Student: The target is an LTXXQ motif family protein from Noviherbaspirillum humi: MHPVFRALHVSDMQREQIQNIGRNQAARLNDLYRTLASAKTALAALTRNGQFHDTQAKPHTDRLGAAMAEIALVRARSESEVIALLTPQQRQRLDQLRRQGTLDPATSIE

The starting design is a 77-residue minibinder: MSFFDEILIKEMLKDDSDAVVILYSNGKAYRITASDMDKVDFSKVLRNADDFFIVPVDDEDDVEDYIEPYSPYLFKR

Predicted complex (target, then binder):
Amino acid sequence: MHPVFRALHVSDMQREQIQNIGRNQAARLNDLYRTLASAKTALAALTRNGQFHDTQAKPHTDRLGAAMAEIALVRARSESEVIALLTPQQRQRLDQLRRQGTLDPATSIE
Amino acid sequence: MSFFDEILIKEMLKDDSDAVVILYSNGKAYRITASDMDKVDFSKVLRNADDFFIVPVDDEDDVEDYIEPYSPYLFKR
């Protein structure tokens, strides 16, 4: 069990729903990250050969930007769906844990 | 980064052909493969992280200069 699930007292239904959101997006996100890596590799190749021109780079920068934007959207939407599954008390507790984790790496979750 | 990011990473790293690179604001990065996941304390790794990327294992040369794979702080005790 993930420690945050215990600290928030999430129900079995909430836990399964959160994990389903993650499972449902994993393949799409992997695909997007592979597109991002491929675009970066293609741009590096143009730079390495010394014949960089914007017209040759444009298709790769277009797909790089599109992949980055979609990754940001999918991750943000998915996290919003997760937060919507929580009660107000759980959200307040989650905010408390985030502040503690950001400021003190040794803080434990109970 | 959030606890949901850890869930996403674990779902995405079920494939041995991929690794996650964790990025920090000081310019450092850590690379974690599927085979390393049980050895790493993700609560420590993600606490101060800025972002993550999934990369194919074959692209290690592009990120290897920034990786510290053997930090004792990151491994479970």

Where do they meet?

Tutor: The binder's first helix lays F3 and F4 against a largely hydrophobic target patch that includes V4, I18, I21 and V82, then runs past target L29 and N30. Its third strand covers target Y33, with binder carboxylates near target R34 and R75. All structures here are computed models, and every binding outcome is a prediction drawn from them, not a measurement.

Student: Take that as the working design. What do the binder mutations F3Q, F4M and F52L do?

Tutor: F3 and F4 occupy the hydrophobic patch, while F52 touches target Y33 and R75. Predicted binding is greatly reduced. The variant cannot be placed reliably, perhaps because three aromatic contacts disappear together.

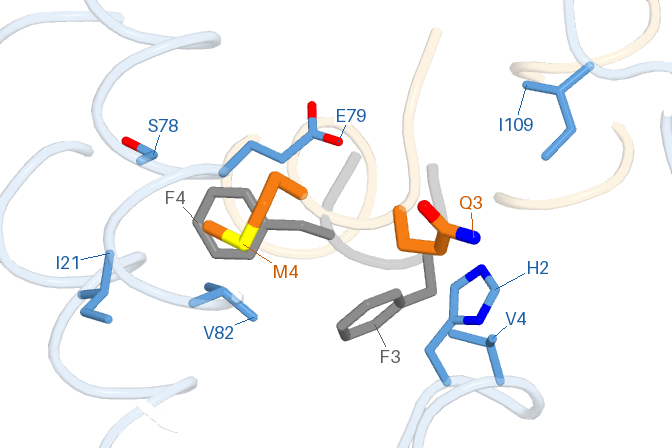
F4M and F3Q, old side chains gray and new ones orange, with target residues including V4, I21 and V82 in blue. Only one of the repeated predictions is pictured each time, with dashes for its possible hydrogen bonds; only those that persist from model to model count as bonds in the text.

Student: What about D15Q with F52Y?

Tutor: D15, in the first helix, has no stable contact; F52 meets target Y33 and R75. This pair is predicted to boost binding and enters the working design. Y52 keeps both partners, and Q15 hydrogen-bonds to the target backbone at R23 and A27. The binder shifts, bringing its D16 to target R34 and its D62 to target T41. Glutamine's reach and donor group plausibly help, though neither mutation is isolated.

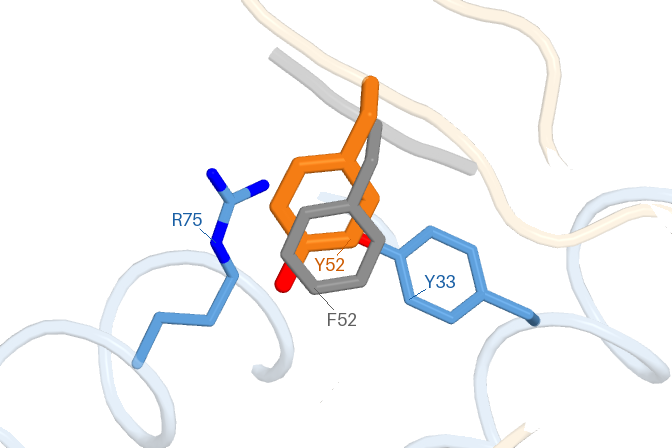
F52Y beside target Y33 and R75.

Student: And D5Q with L8V, both in the first helix?

Tutor: D5 grazes target R75, and L8 rests against target G22 and L29. The modelled interaction gets weaker, so neither stays. Q5 hydrogen-bonds to target E79, while V8 meets target Q25 and A26. Valine may be too short to reach leucine's partners.

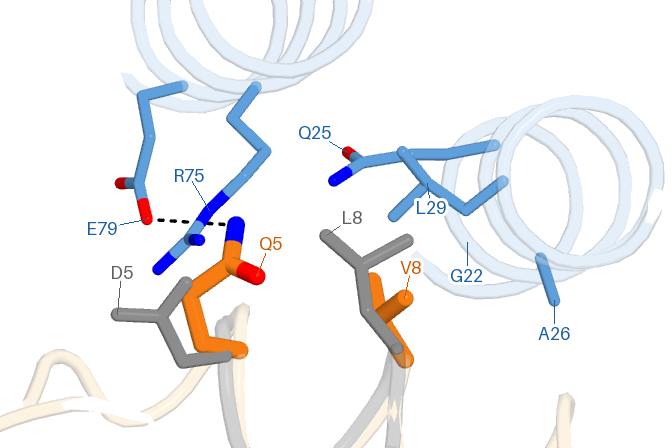
L8V and D5Q with target G22, Q25, A26, L29, R75 and E79.

Student: How do S2A and Q15L fare?

Tutor: S2 only brushes target E79 and R98; Q15 bonds to the target backbone. The variant is predicted to bind far more weakly and is dropped. L15 lies against target A26 and A27, but its side chain cannot donate hydrogen bonds, a likely part of the cost.

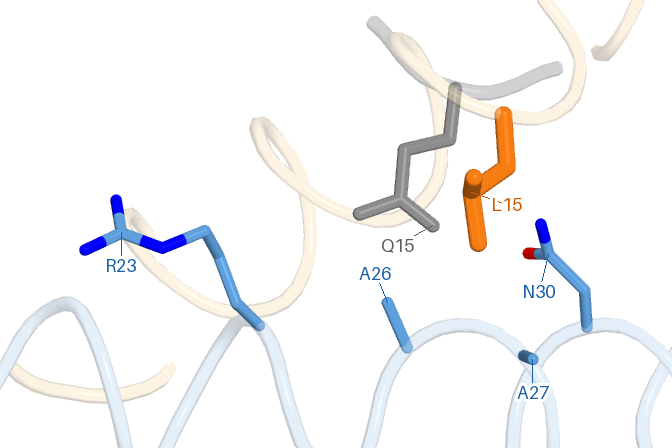
Q15L near target R23, A26, A27 and N30.

Student: What happens with M12I and D16W?

Tutor: M12 spans target A26, L29, N30 and Y33, and loop residue D16 pairs with target R34. Predicted binding is sharply reduced. I12 retains only target A26, W16 leans on target A26, A27 and N30, and the binder moves, pulling F4 off target I18 and I21. Lost reach at 12 or added bulk at 16 could be responsible.

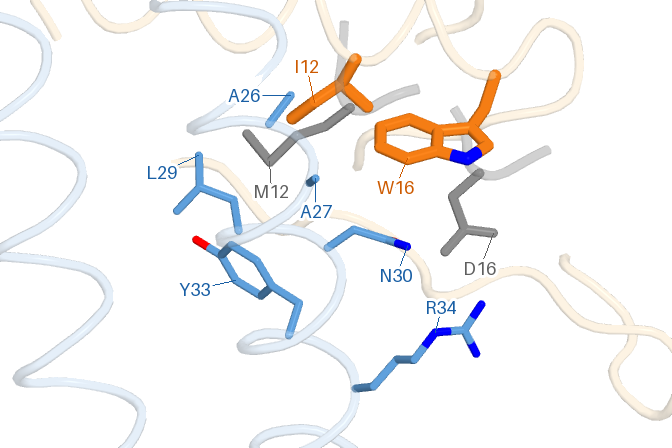
M12I and D16W with target A26, A27, L29, N30, Y33 and R34.

Student: Suppose the mutations are R47Q, Y52N and P56K.

Tutor: R47 touches target G101 and T102, Y52 target Y33 and R75, and P56 target R34 and A37. They are predicted to diminish binding greatly, leaving no dependable arrangement. Losing the ring, or putting lysine near target R34, might explain it.

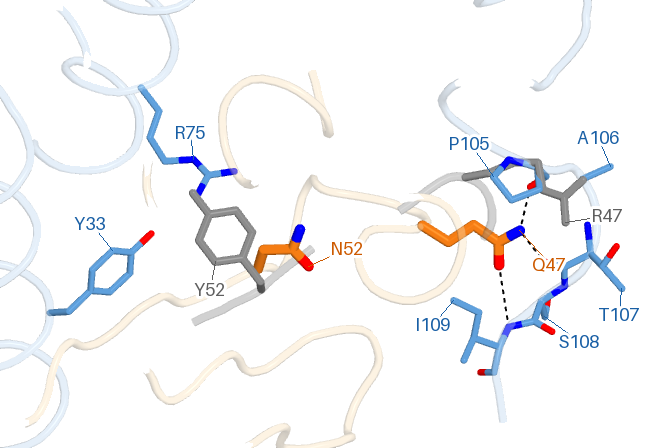
R47Q and Y52N with target Y33, R75 and P105 through I109.

Student: What of F4Q and D59W?

Tutor: F4 nestles among target I18, I21, G22, S78 and V82. D59, in the fourth helix, touches target A37 and hydrogen-bonds to target T41. The modelled interaction gets much weaker, and the binder's position becomes uncertain. A polar amide probably suits F4's pocket poorly, although the tryptophan may contribute.

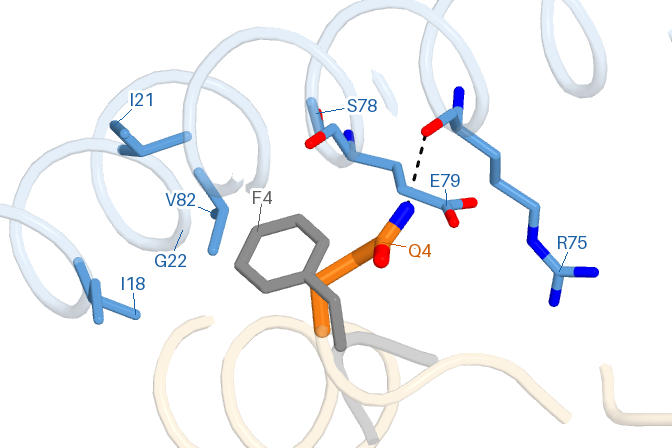
F4Q among target residues including I18, I21, G22, S78 and V82.

Student: And F3Y, L8N and D59N together?

Tutor: F3 contacts target V4, V82 and L94; L8, target G22 and L29; D59, target A37 and T41. Predicted binding is heavily reduced, with no trustworthy placement to inspect. Polar groups at two nonpolar contacts may be costly to bury.

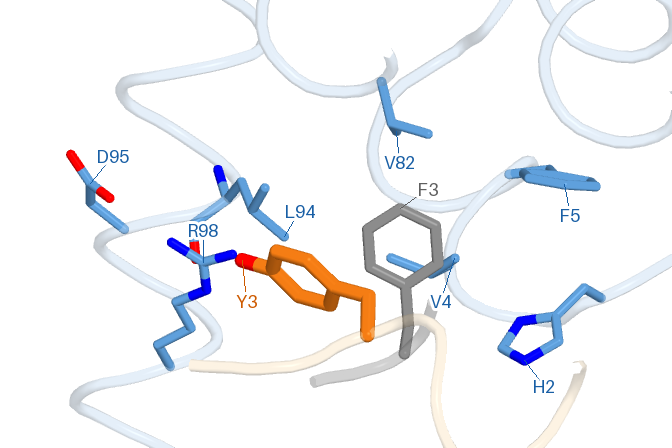
F3Y, with the variant laid onto the earlier design's pose, near target V4, F5, V82 and L94.

Student: How about F3W, Q15D and F53Y?

Tutor: F3 sits in the hydrophobic patch, Q15 bonds to the target backbone, and F53 touches target Y33 and L36. This variant is predicted to bind more weakly, so the working design stands. W3 gains target F5 and I18 but loses L94, D15 has no lasting partner, and Y53 loses target L36. Aspartate's inability to donate glutamine's hydrogen bonds may matter.

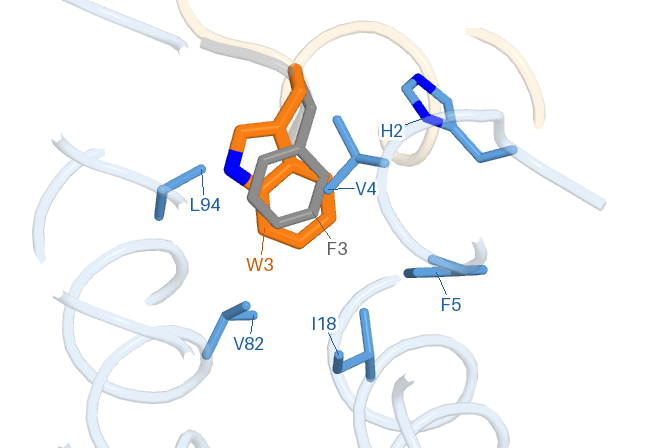
F3W with target H2, V4, F5, I18, V82 and L94.

Student: What do I32V, D59Y and V63L do?

Tutor: I32, in the second strand, makes no regular contact. D59 meets target A37 and T41, and V63 target A37 and K40. Predicted binding is improved, and all three join the working design. Y59 lies across target A37, S38 and T41, while V32 and L63 hold no contact. A broad ring over small side chains is a plausible source of the gain.

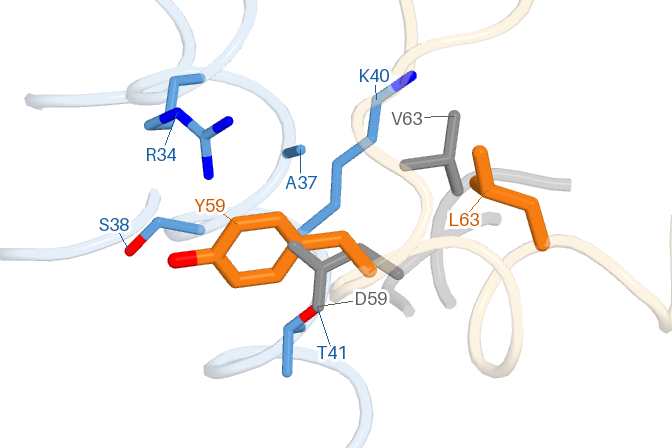
D59Y and V63L with target R34, A37, S38, K40 and T41.

Student: And V57K, D58E and Y59L, in the fourth helix?

Tutor: V57 has no stable partner, D58 forms a salt bridge with target R34, and Y59 covers target A37, S38 and T41. The modelled interaction gets far weaker, so these are set aside. K57 finds no partner and E58 keeps the bridge, but L59 reaches only target A37. That fits the idea that the ring's coverage matters.

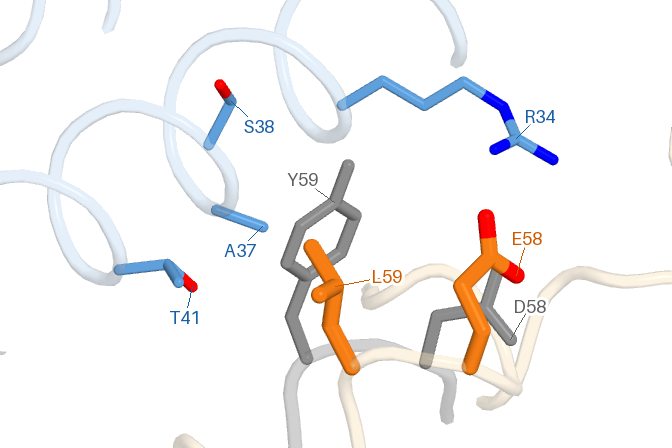
Y59L and D58E with target R34, A37, S38 and T41.

Student: What follows from E6D, L8N and R47V?

Tutor: E6 hydrogen-bonds to target H2, L8 touches target G22 and L29, and R47 meets target G101. The set is predicted to diminish binding substantially. In a shifted complex, D6 bonds to the backbone of target M1, N8 bonds to target Q25, and V47 touches target P3. The new hydrogen bonds apparently cannot replace the first helix's lost nonpolar contacts.

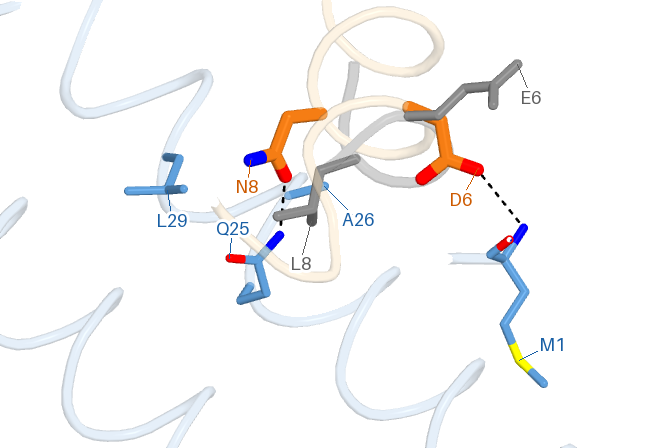
L8N and E6D, with the old binder laid onto the new pose, beside target M1, Q25, A26 and L29.

Student: How does M12V with D16E compare?

Tutor: M12 stretches from target A26 to Y33, and D16 pairs with target R34. Predicted binding is reduced. V12 touches target A26 and N30 but misses L29 and Y33, while E16 bonds to target N30. A short, branched residue seems unable to cover methionine's ground.

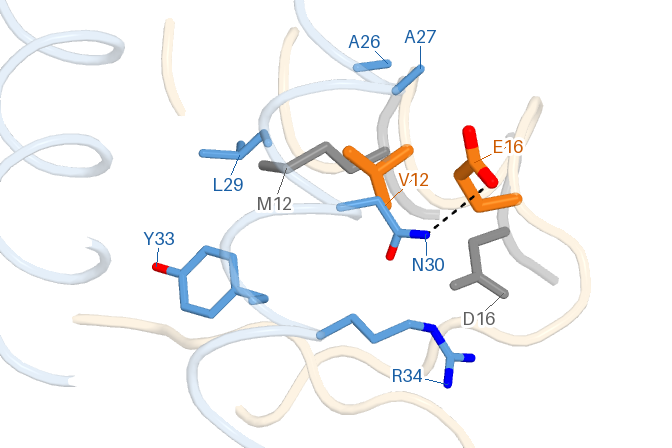
M12V and D16E with target A26, A27, L29, N30, Y33 and R34.

Student: What about S2N and Y52V?

Tutor: In this working design S2 hydrogen-bonds to target E79, and Y52 lies against target Y33 and R75. The variant is predicted to bind much more weakly. N2 merely skims target E79, as V52 does target Y33, and the binder slides, taking F4 off target I18 and I21. The ring may help position the whole binder.

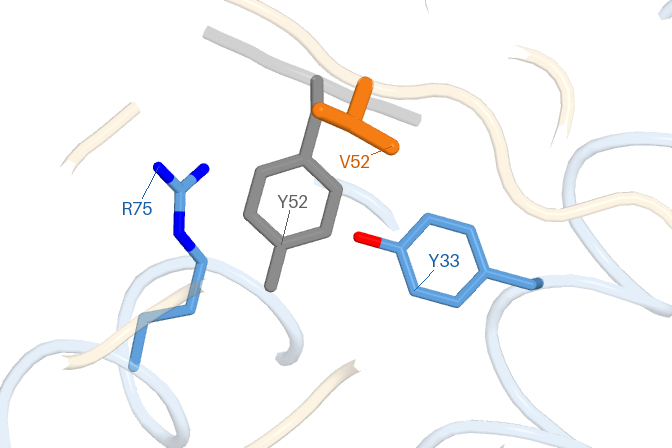
Y52V beside target Y33 and R75.

Student: And M1Q, F4T and M12T?

Tutor: M1 grazes target R75, F4 fills its pocket, and M12 spans target A26 to Y33. The modelled interaction gets much weaker. The binder moves, leaving Q1 brushing target E79, T4 against target E79 and V82, and T12 on target N30 alone. Threonine is probably too small and polar for these sites.

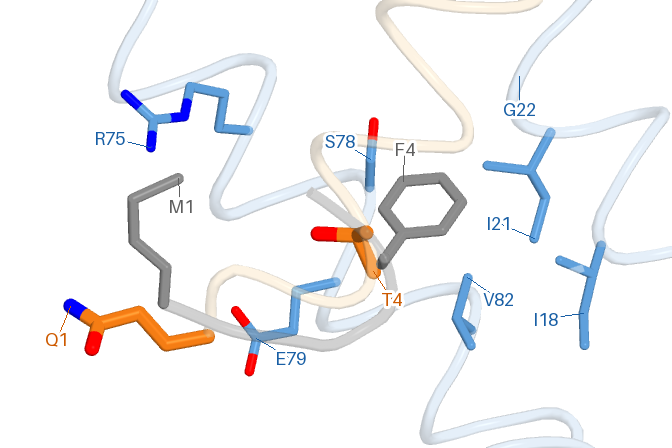
F4T and M1Q with target residues including I18, I21, R75, E79 and V82.

Student: What comes of F4L, E11I and Q15I?

Tutor: F4 occupies its pocket, E11 touches target R23 and A26, and Q15 bonds to the target backbone. Predicted binding is greatly reduced. L4 keeps only target S78 and V82. Both isoleucines find contacts around target A26, but Q15's hydrogen bonds are gone. Hydrophobicity alone appears insufficient without the matching shape and polar bonds.

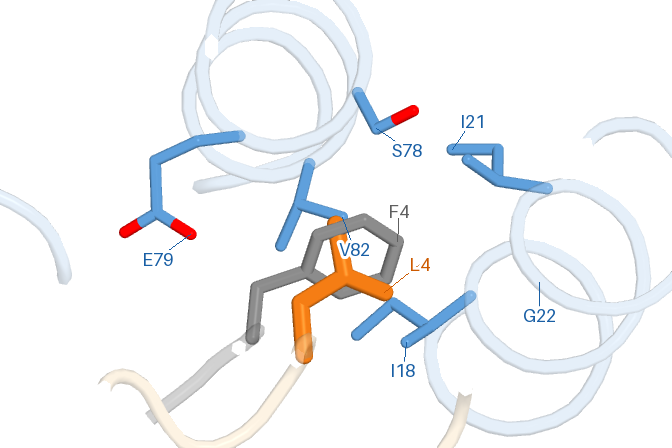
F4L among target I18, I21, G22, S78, E79 and V82.

Student: How do S2A, F3D and D16S fare?

Tutor: S2 bonds to target E79, F3 touches target V4, V82 and L94, and D16 pairs with target R34. They are predicted to diminish binding severely. A2 and S16 make little or no contact, D3 forms a salt bridge with target R98, and F4 loses much of its pocket. The charge pair seems poor compensation for the hydrophobic contacts.

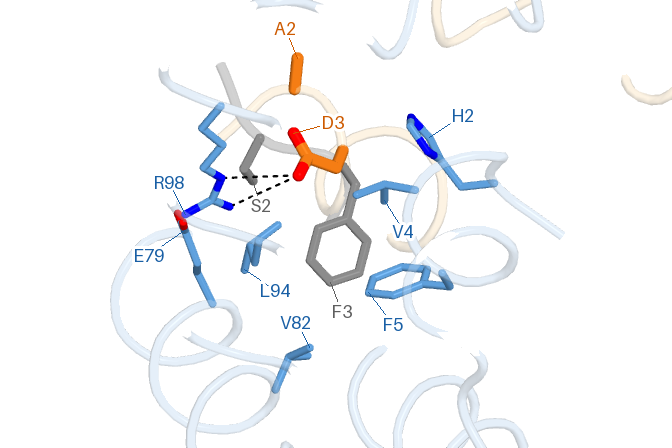
F3D and S2A with target residues including V4, E79, V82, L94 and R98.

Student: What about D16N, F53E and D58E?

Tutor: D16 and D58 both pair with target R34, and F53 rests on target Y33 and L36. This variant is predicted to bind more tightly and becomes the working design. E53 keeps both contacts and adds a salt bridge to target K40. E58 holds target R34, N16 only brushes it, and binder D5 regains its bridge to target R75. Glutamate may suit position 53 by combining a nonpolar stem with a charged tip, though its effect is not isolated.

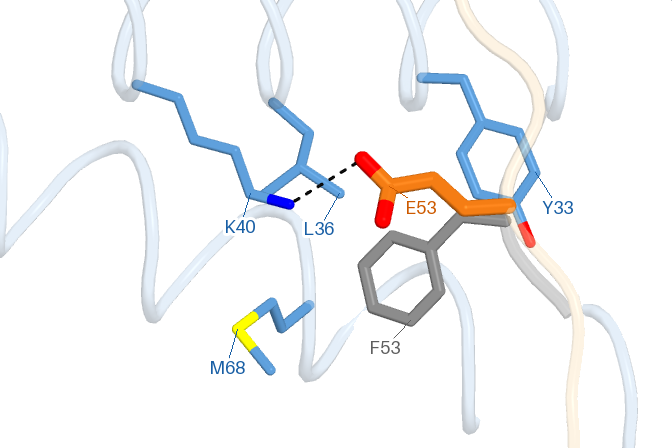
F53E with target Y33, L36, K40 and M68.

Student: And M1R, E11D and E53P?

Tutor: M1 has no stable partner, E11 touches target R23 and A26, and E53 engages target Y33, L36 and K40. The modelled interaction gets far weaker, so none is kept. R1 and P53 hold no contact, D11 just skims target A26, and the binder shifts. Proline removes the salt bridge and may also distort the strand.

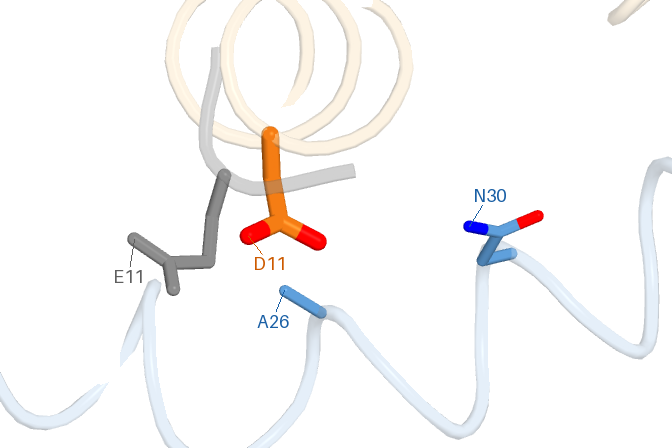
E11D, with the old binder laid onto the new pose, near target A26 and N30.

Student: Which design is best overall?

Tutor: The one carrying D15Q, D16N, I32V, F52Y, F53E, D58E, D59Y and V63L. It is predicted to bind far more tightly than the start, and its interface is modelled with confidence: MSFFDEILIKEMLKQNSDAVVILYSNGKAYRVTASDMDKVDFSKVLRNADDYEIVPVEYEDDLEDYIEPYSPYLFKR

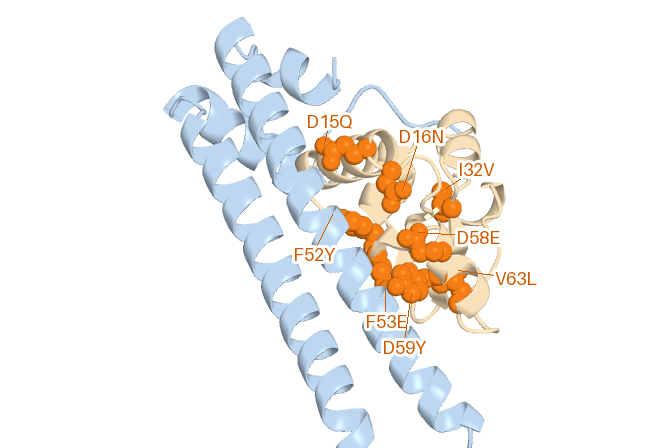
The whole final complex, target pale blue and binder pale orange, with side chains that differ from the start as orange spheres.

Student: So what does this target want from a binder?

Tutor: The mutations come in groups, so individual preferences are inferences. The predictions favor a hydrophobic face on the first helix: phenylalanines at 3 and 4 around target V82, leucine at 8 against target L29, and a long methionine at 12 reaching target Y33. At 15 they favor a hydrogen-bond donor such as glutamine, directed at the target backbone.

Elsewhere they favor an aromatic ring at 52 against target Y33 and R75, and tyrosine at 59 over target A37, S38 and T41. Acidic binder residues complement the target's positive charges: 5 and 51 for R75, 53 for K40, and 58 for R34. The predictions argue against shrinking the hydrophobic anchors or making them polar, against short, branched residues at 12, against removing the donor at 15, and against proline in the contacting strand.